Q: The target is mitochondrial inner membrane protease ATP23: MEFLFEDKPIKNEEKKTEENIKSPSKNDSGREWGYDLYPERRGKVSHSLMEIIFQGKGTEDVDKIKCERNVYKCIKQSPLVKLMLAALKSSGCTVDIRRHIACEECDIKVSGGYDPVLNQVIVCQNVAKKESIVQGVLTHEFIHMFDYCQNKLDFKNLDHLACTEIRAANLAHCSFVSAFLQGDASLFNIKEAHQNCVKTKALESVLAVRNVSKNDAIDAIERVFSKCYNDLEPIGRRIRRNSEDIFKAFKEAPYYGYDTDL

The starting nanobody, numbered sequentially like the target, is: QVQLVESGGGLVQAGGSLRLSCAASGRTDSITMVGWFRQAPGKERDIVAAINVYFGTTYYADSVKGRFTISRDNAKNTVYLQMNSLKPEDTAVYYCNALISLGPNGEYPSSWGQGTQVTVSS

Predicted structure:
């Protein structure tokens, strides 16, 4: 039963050290792992944390202003984002919006990211231009933050990474049947199509942040899929398109001990 | 850009077999799924079979289960449809479709081949 997400001690605030840093990215043939997608982070310094925390500083770009507005709208109005914030707070990892969420320019291939060294959710201002997309990004990246908060998550461990990416894809993205299976409501086809979406999204996310072979990433996903796919914490349910499931998850949060009155 | 070329269609007697090929070129590492569709005259295009190119999971329409097999050859960037026990109602233009990944958070646009005719005579 030693699986990726053990029961965990309560974490207090933010990360205190550089533990769980992306050691493979520092060791991978001189490449910064994952930072090719995030050009503003290429000159990493331990002291840049303060500048990143004050995300309104030094930008006059319309995209950044719009991104920050959409982030604040999601925090104020999105039941799913509010649920994630409540879960993080109840787990001892209270999010400081100014410190832990950053709008920045990214490679066109990604809409967001999570930097575990700085404990910071990245919203890609040049890609995530709609509130609905920003909500999806925040939810996805908050799942990584929650997994890191609740567990001894080691981003160097491929199984740990695969699990948090499966959970993020399952809870934040895969709410619909793939294009090949659209319109067929067969129960057995819907379940397998959903699992296929989660596996594919998780694979793409793993390959974006780790320099591993495609076969190694596939094998890791297959090893952990059943357990991580069925772990619905903290949201508690899979969200169907155009349904009340988001509001139901929010209303159910107090039963799990999450204080949604942030 | 991904380009798809179908081949292997033709005229065959009922009960016979054909093997269709879908050869992919261009940015083939972006392909996540490949499917075969068919369109009979005057009808809508229907899914026949599909395969996830990463995980090997396959899907079949009920009308072809047990008779058709989809497979892949990653070295050749080619997906095959083995069609056995063919019936006249299998007569259609068969199209290959690939779902293309634009990145971890992107949509999955598709690319279509030009189609190959399969005719099954009584």
């Amino acid at each position: 039963m030693e699986f990726l997400f053990e029961d965990k001690p309560i974490k207090n605030e933010e990360k205190k050290t550089e533990e769980n840093i992306k050691s493979p990215s520092k060791n991978d043939s001189g490449r910064e792992w994952g930072y090719d997608l995030y050009p503003e982070r290429r000159g990493k310094v331990s002291h840049s944390l303060m500048e990143i925390i004050f995300q309104g500083k030094g930008t006059e770009d319309v995209d950044k202003i719009k991104c920050e507005r959409n982030v604040y709208k999601c925090i104020k109005q999105s039941p799913l984002v509010k649920l994630m914030l409540a879960a993080l707070k109840s787990s001892g990892c209270t999010v400081d919006i100014r410190r832990h969420i950053a709008c920045e320019e990214c490679d066109i291939k990604v809409s967001g990211g999570y930097d575990p060294v700085l404990n910071q959710v990245i919203v890609c201002q040049n890609v995530a231009k709609k509130e609905s997309i920003v909500q999806g990004v925040l939810t996805h990246e908050f799942i990584h933050m929650f997994d890191y908060c609740q567990n001894k998550l080691d981003f160097k461990n491929l199984d740990h990474l695969a699990c948090t990416e499966i959970r993020a894809a399952n809870l934040a993205h895969c709410s619909f049947v793939s294009a090949f299976l659209q319109g067929d409501a067969s129960l057995f086809n819907i379940k397998e199509a959903h699992q296929n979406c989660v596996k594919t999204k998780a694979l793409e996310s793993v390959l974006a942040v780790r320099n591993v072979s495609k076969n190694d990433a596939i094998d890791a996903i297959e090893r952990v899929f059943s357990k991580c796919y069925n772990d619905l914490e903290p949201i508690g349910r899979r969200i169907r398109r155009n349904s009340e499931d988001i509001f139901k998850a929010f209303k159910e949060a107090p039963y799990y001990g999450y204080d949604t009155d942030l | 850009q991904v380009q798809l070329v179908e081949s292997g269609g033709g005229l065959v007697q009922a009960g016979g077999s054909l093997r269709l090929s879908c050869a992919a070129s261009g940015r083939t590492d972006s392909i996540t799924m490949v499917g075969w569709f068919r369109q009979a005259p005057g009808k809508e295009r229907d899914i026949v079979a599909a395969i996830n190119v990463y995980f090997g999971t396959t899907y079949y329409a009920d009308s072809v289960k047990g008779r058709f097999t989809i497979s892949r050859d990653n070295a050749k960037n080619t997906v095959y449809l083995q069609m056995n026990s063919l019936k006249p109602e299998d007569t259609a233009v068969y199209y290959c479709n690939a779902l293309i990944s634009l990145g971890p958070n992107g949509e999955y646009p598709s690319s279509w081949g030009q189609g190959t005719q399969v005719t099954v005579s009584s």

A: Every structure and outcome here is a computed prediction, not a laboratory measurement.

Q: The binder's Tyr59, in CDR2, grazes target Glu192 and Asn196. True or false: Y59W would outperform the starting design.

A: True, it is predicted to bind better and is carried forward. Trp59 rests against target Phe188 and Asn196 and hydrogen-bonds to Glu192. Its larger ring probably covers surface that tyrosine hardly reaches.

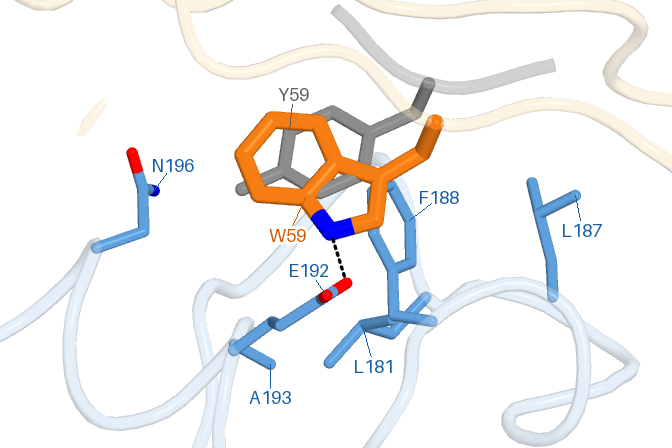
Y59W near target Phe188, Glu192 and Asn196, with the old side chain gray, the new orange and target residues blue. Here and below, any dashes link polar atoms that lie close in one sampled model; only those that persist from model to model count as bonds in the text.

Q: Binder Pro104, in CDR3, touches target Glu204, Ser205 and Ala208. Does P104G, with the reversal W59Y, improve binding?

A: No, predicted binding is far worse, with no reliable pose. The starting design tolerates Tyr59, so glycine probably contributes, perhaps by loosening the loop.

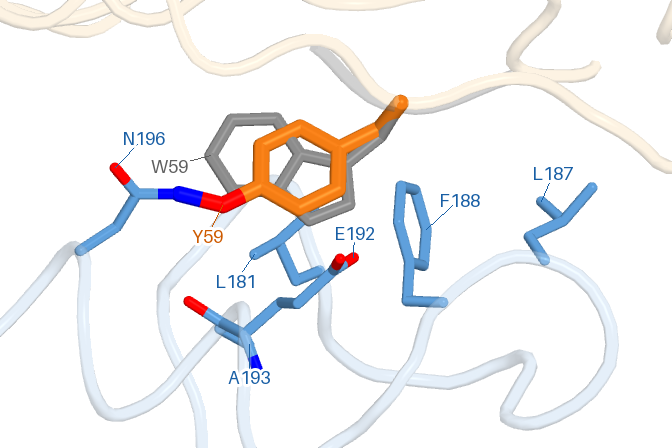
W59Y near target Phe188, Glu192 and Asn196.

Q: In CDR2, Tyr54 touches target Leu203, Lys214 and Ile218, while Phe55 sits among target Lys199, Leu203, Ile218, Ile221 and Glu222. Does Y54R with F55Y weaken binding?

A: Yes, severely in the prediction, which finds no convincing placement. Both substitutions add polarity, which may suit this largely hydrophobic patch poorly.

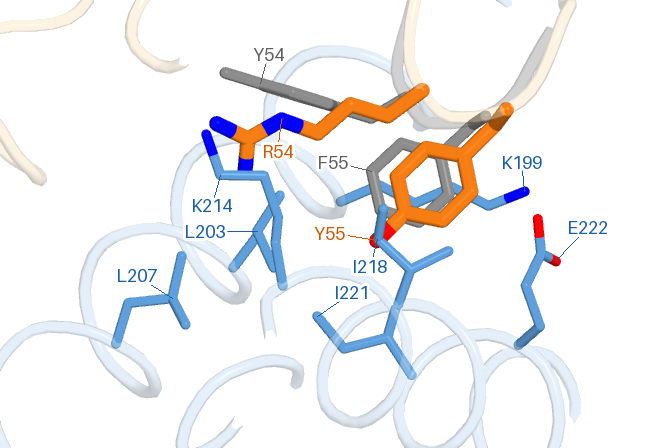
Y54R and F55Y, overlaid on the earlier pose, near target Leu203 and Ile218.

Q: The backbone of CDR1's Asp29 hydrogen-bonds to target Lys214, and CDR3's Ser101 bonds to target Glu204. Should D29W with S101N be avoided?

A: Yes, expected binding drops sharply and the pose becomes uncertain. Tryptophan's bulk or asparagine's longer reach could disrupt those bonds, but neither is isolated.

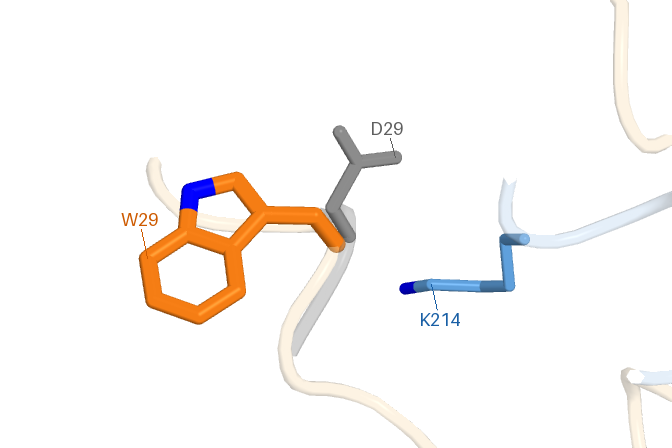
D29W, overlaid on the earlier pose, near target Lys214.

Q: In CDR3, Leu99 touches target Phe180, while Tyr108 lies along target Thr200 and Lys201 and hydrogen-bonds to Glu204. True or false: L99F with Y108D would outperform the best design so far.

A: False, it is predicted to underperform. The binder shifts, and neither new residue keeps a stable contact. Aspartate may be repelled by target Glu204, and phenylalanine may fit poorly.

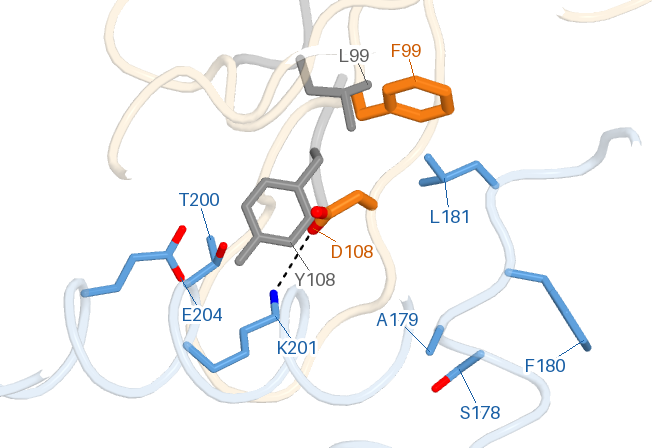
L99F and Y108D near target Phe180, Lys201 and Glu204.

Q: Does F55Y alone, at the patch around target Leu203 and Ile218, improve binding?

A: No, modelled binding is far worse, without a dependable pose. One added hydroxyl is enough, perhaps because it crowds a snug site or is costly to bury.

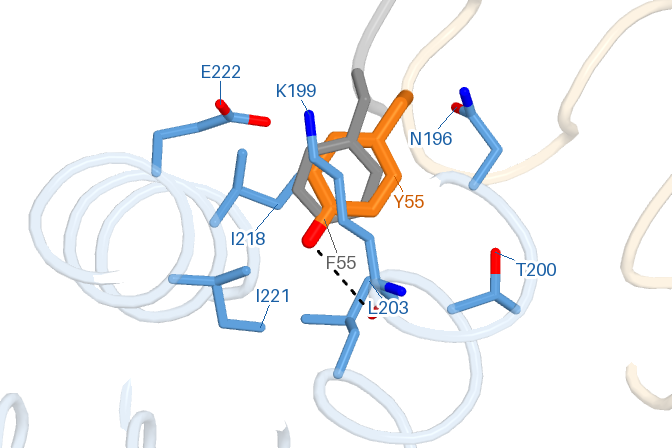
F55Y near target Leu203, Ile218 and Ile221.

Q: Does F55Q with W59S, replacing the rings against target Leu203 and Phe188 respectively, weaken binding?

A: Yes, predicted binding falls steeply. In a shifted pose, Gln55 only brushes target Ile218 and Glu222, and Ser59 hardly reaches target Glu192. Binder Leu102 finds new contacts, which apparently cannot replace the aromatic packing.

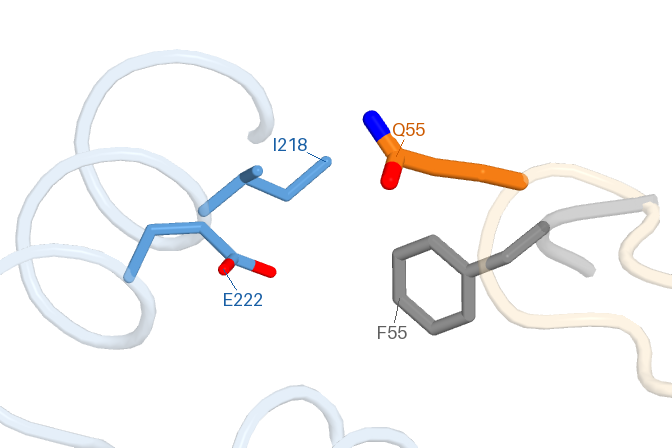
F55Q near target Ile218 and Glu222, with the old binder overlaid on the new pose.

Q: Y108F removes the binder's hydroxyl beside target Glu204. Should it be avoided?

A: Yes, computed binding drops. Phe108 touches target Cys197, Thr200 and Lys201 but loses Glu204, and the binder shifts. Tyrosine's hydrogen bond likely helps position CDR3.

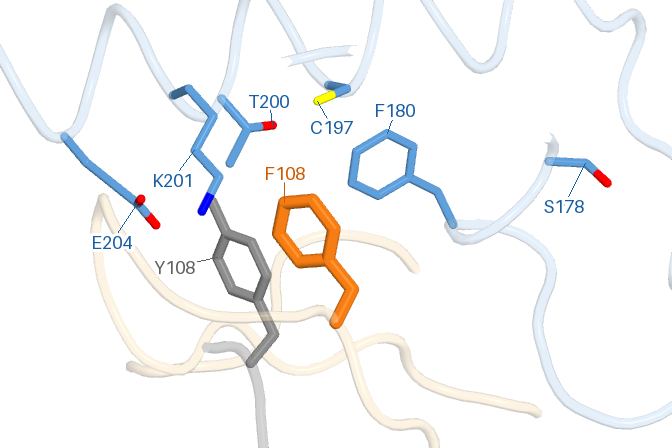
Y108F near target Cys197, Thr200, Lys201 and Glu204.

Q: True or false: Y54V with F55G, replacing the rings against target Leu203 and Ile218, would outperform the best design so far.

A: False, it is predicted to do far worse, and no clear pose emerges. Valine and glycine probably leave the hydrophobic patch uncovered.

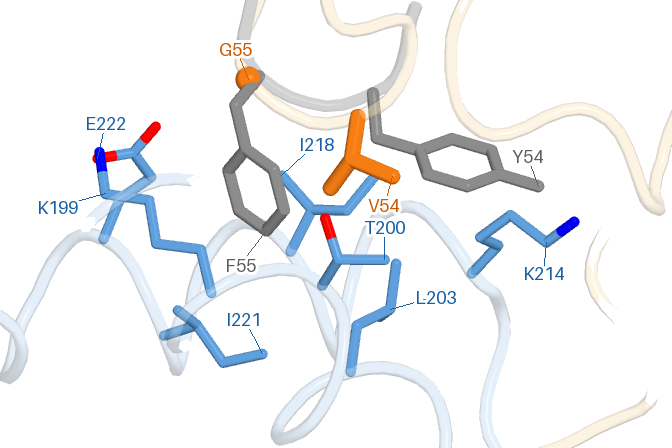
Y54V and F55G, overlaid on the earlier pose, near target Leu203 and Ile218.

Q: CDR2's Ala50 skims target Phe188, and binder Leu99 meets target Phe180. Does A50V with L99I improve binding?

A: No, predicted binding is worse. Val50 reaches target Phe188 and Ile99 retains target Phe180, but binder Trp59 and Tyr108 lose packing against target Asn196 and Glu204, respectively. Branching near the backbone may nudge these anchors aside.

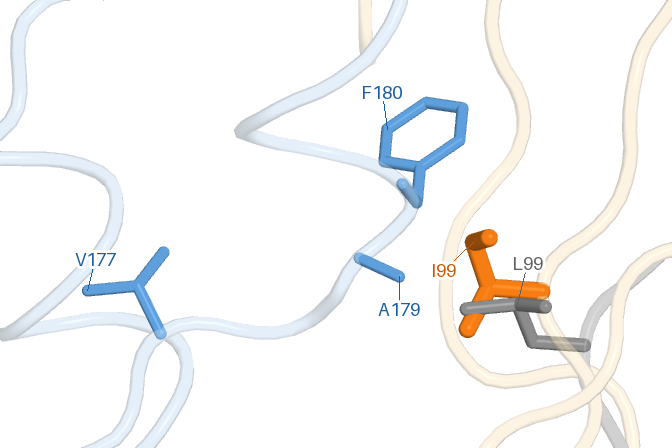
L99I near target Val177, Ala179 and Phe180.

Q: In CDR3, Pro104 lies against target Glu204, Ser205 and Ala208, while Ser110 has no consistent partner. Does P104L with S110R weaken binding?

A: No, it strengthens predicted binding, and both substitutions join Y59W. Leu104 touches target Val110, Glu204 and Ser205 and bonds backbone to backbone with Lys109. Binder Arg110 leans on target Phe180 and Gln182 and hydrogen-bonds to the backbone of Ala179 and Phe180. Replacing proline frees a backbone NH and arginine adds reach, so either could help.

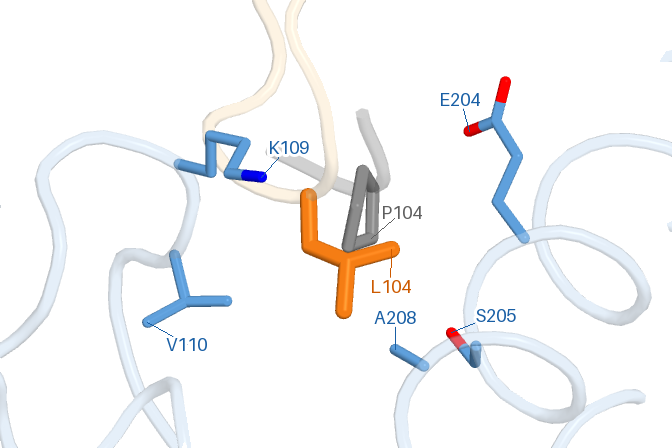
P104L near target Lys109, Val110 and Glu204.

Q: Binder Tyr54 now touches target Thr200, Leu203 and Lys214, and binder Ser101 still bonds to target Glu204. Should Y54K with S101D be avoided?

A: Yes, modelled binding plunges, leaving no trustworthy pose. Repulsion is plausible, since lysine would approach target Lys214 and aspartate target Glu204.

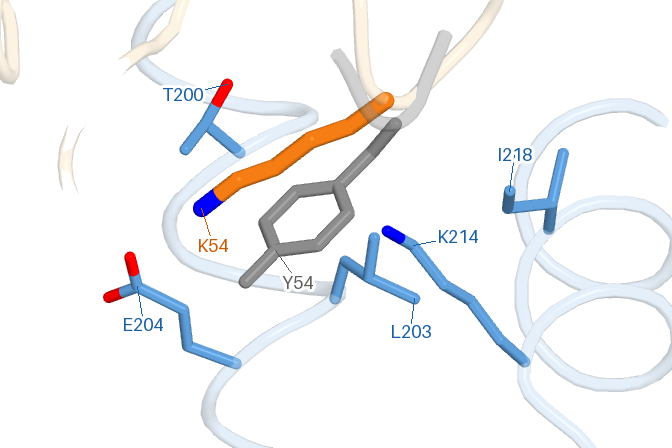
Y54K near target Thr200, Leu203 and Lys214.

Q: CDR3's Asn105 hydrogen-bonds to the target backbone at Ile108 and Lys109. True or false: N105F would outperform the best design so far.

A: False, it is expected to underperform by a wide margin. The pose shifts, with Phe105 against target Ile133, Gly136 and His173, while binder Leu104 leaves target Glu204 and Ser205. The ring may draw the loop off that helix.

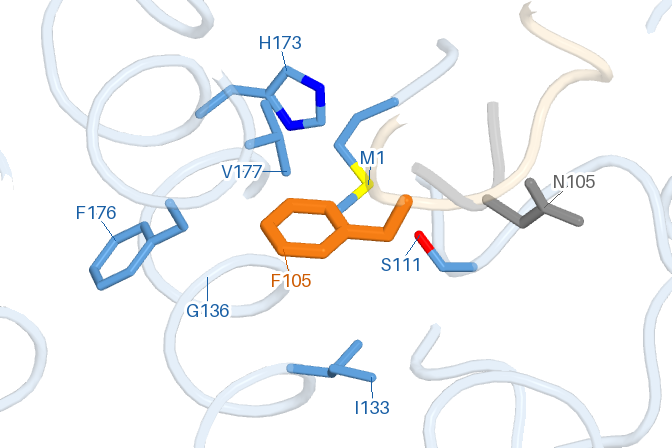
N105F near target Ile133, Gly136 and His173.

Q: CDR1's Gly35 grazes target Phe180, and binder Tyr54 meets target Thr200, Leu203 and Lys214. Does G35L with Y54N improve binding?

A: Yes, predicted binding goes up, and both are kept. Asn54 touches target Leu203 and Ile218. Binder Leu35 only brushes target Asp184, which gains a salt bridge with binder Arg110 and contact with framework Ile47. The benefit may be indirect, since the new residues' own contacts hardly explain it.

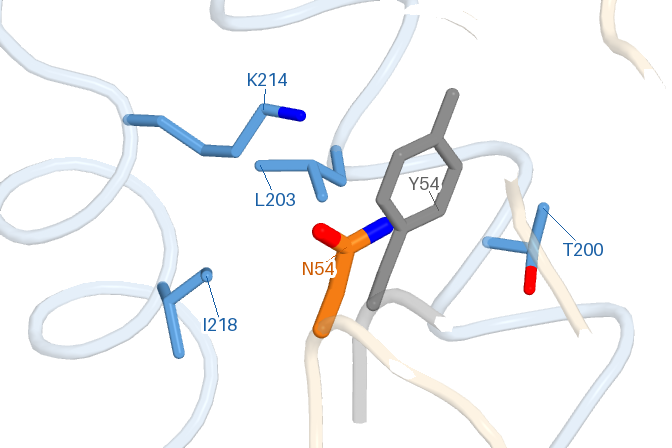
Y54N near target Leu203, Lys214 and Ile218.

Q: Binder Ala50 skims target Leu187 and Phe188, and binder Phe55 still covers the patch around target Ile218. Does A50W with F55R weaken binding?

A: Yes, greatly in the prediction, with no credible placement. Tryptophan may be too bulky, and arginine may bring charge into a hydrophobic site.

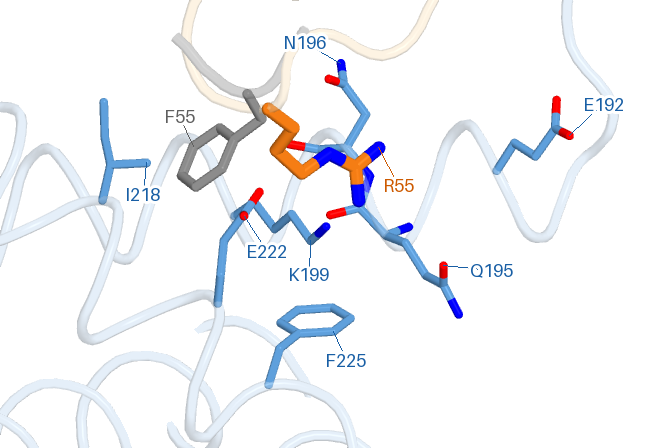
F55R, overlaid on the earlier pose, near target Lys199, Ile218 and Glu222.

Q: Starting from those same contacts, should A50M with F55W be avoided?

A: Yes, computed binding drops heavily. Met50 grazes target Asn196, while Trp55 keeps phenylalanine's partners and hydrogen-bonds to target Glu222. However, the binder shifts, and its Asn52 and Trp59 lose hydrogen bonds to target Asn196 and Glu192, respectively. Extra bulk at either position may displace CDR2.

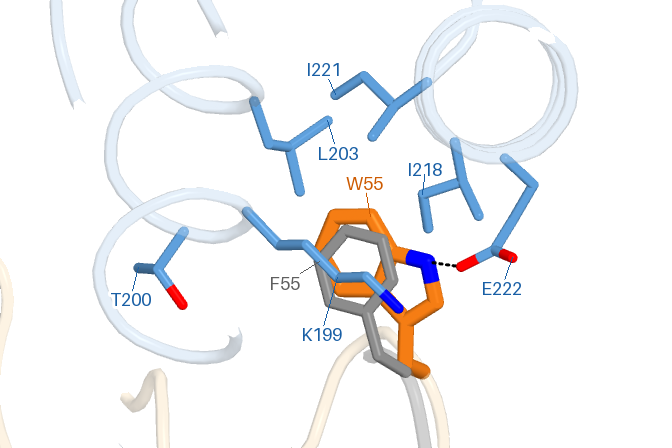
F55W near target Leu203, Ile218 and Glu222.

Q: Which design is best overall?

A: The one carrying G35L, Y54N, Y59W, P104L and S110R, with a confidently modelled interface and far better predicted binding than the start: QVQLVESGGGLVQAGGSLRLSCAASGRTDSITMVLWFRQAPGKERDIVAAINVNFGTTWYADSVKGRFTISRDNAKNTVYLQMNSLKPEDTAVYYCNALISLGLNGEYPRSWGQGTQVTVSS

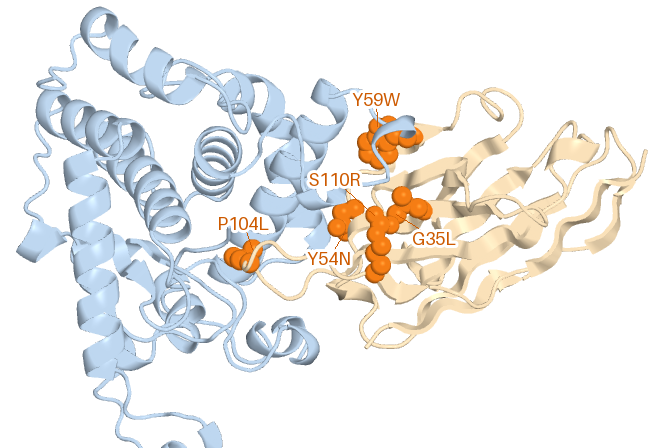
The final complex, with the target pale blue, the binder pale orange and substituted side chains as orange spheres.

Q: What does this target want from a binder?

A: In CDR2, the predictions favor Phe55 against target Leu203, Ile218 and Ile221, and the broad ring of Trp59 against target Phe188 and Glu192. In CDR3, they favor hydroxyls at Ser101 and Tyr108 for target Glu204, Leu99 beside target Phe180, and asparagine over phenylalanine at position 105.

They also favor binder Leu104, bonded to the target backbone, with binder Arg110, reaching target Asp184. These are supported only as a pair, as are binder Leu35 and Asn54.

They disfavor every variant that replaces binder Phe55, even with tyrosine. Also best avoided are losing the Tyr108 hydroxyl and, on paired evidence, placing acids near target Glu204, enlarging binder Ala50 or putting glycine at binder position 104.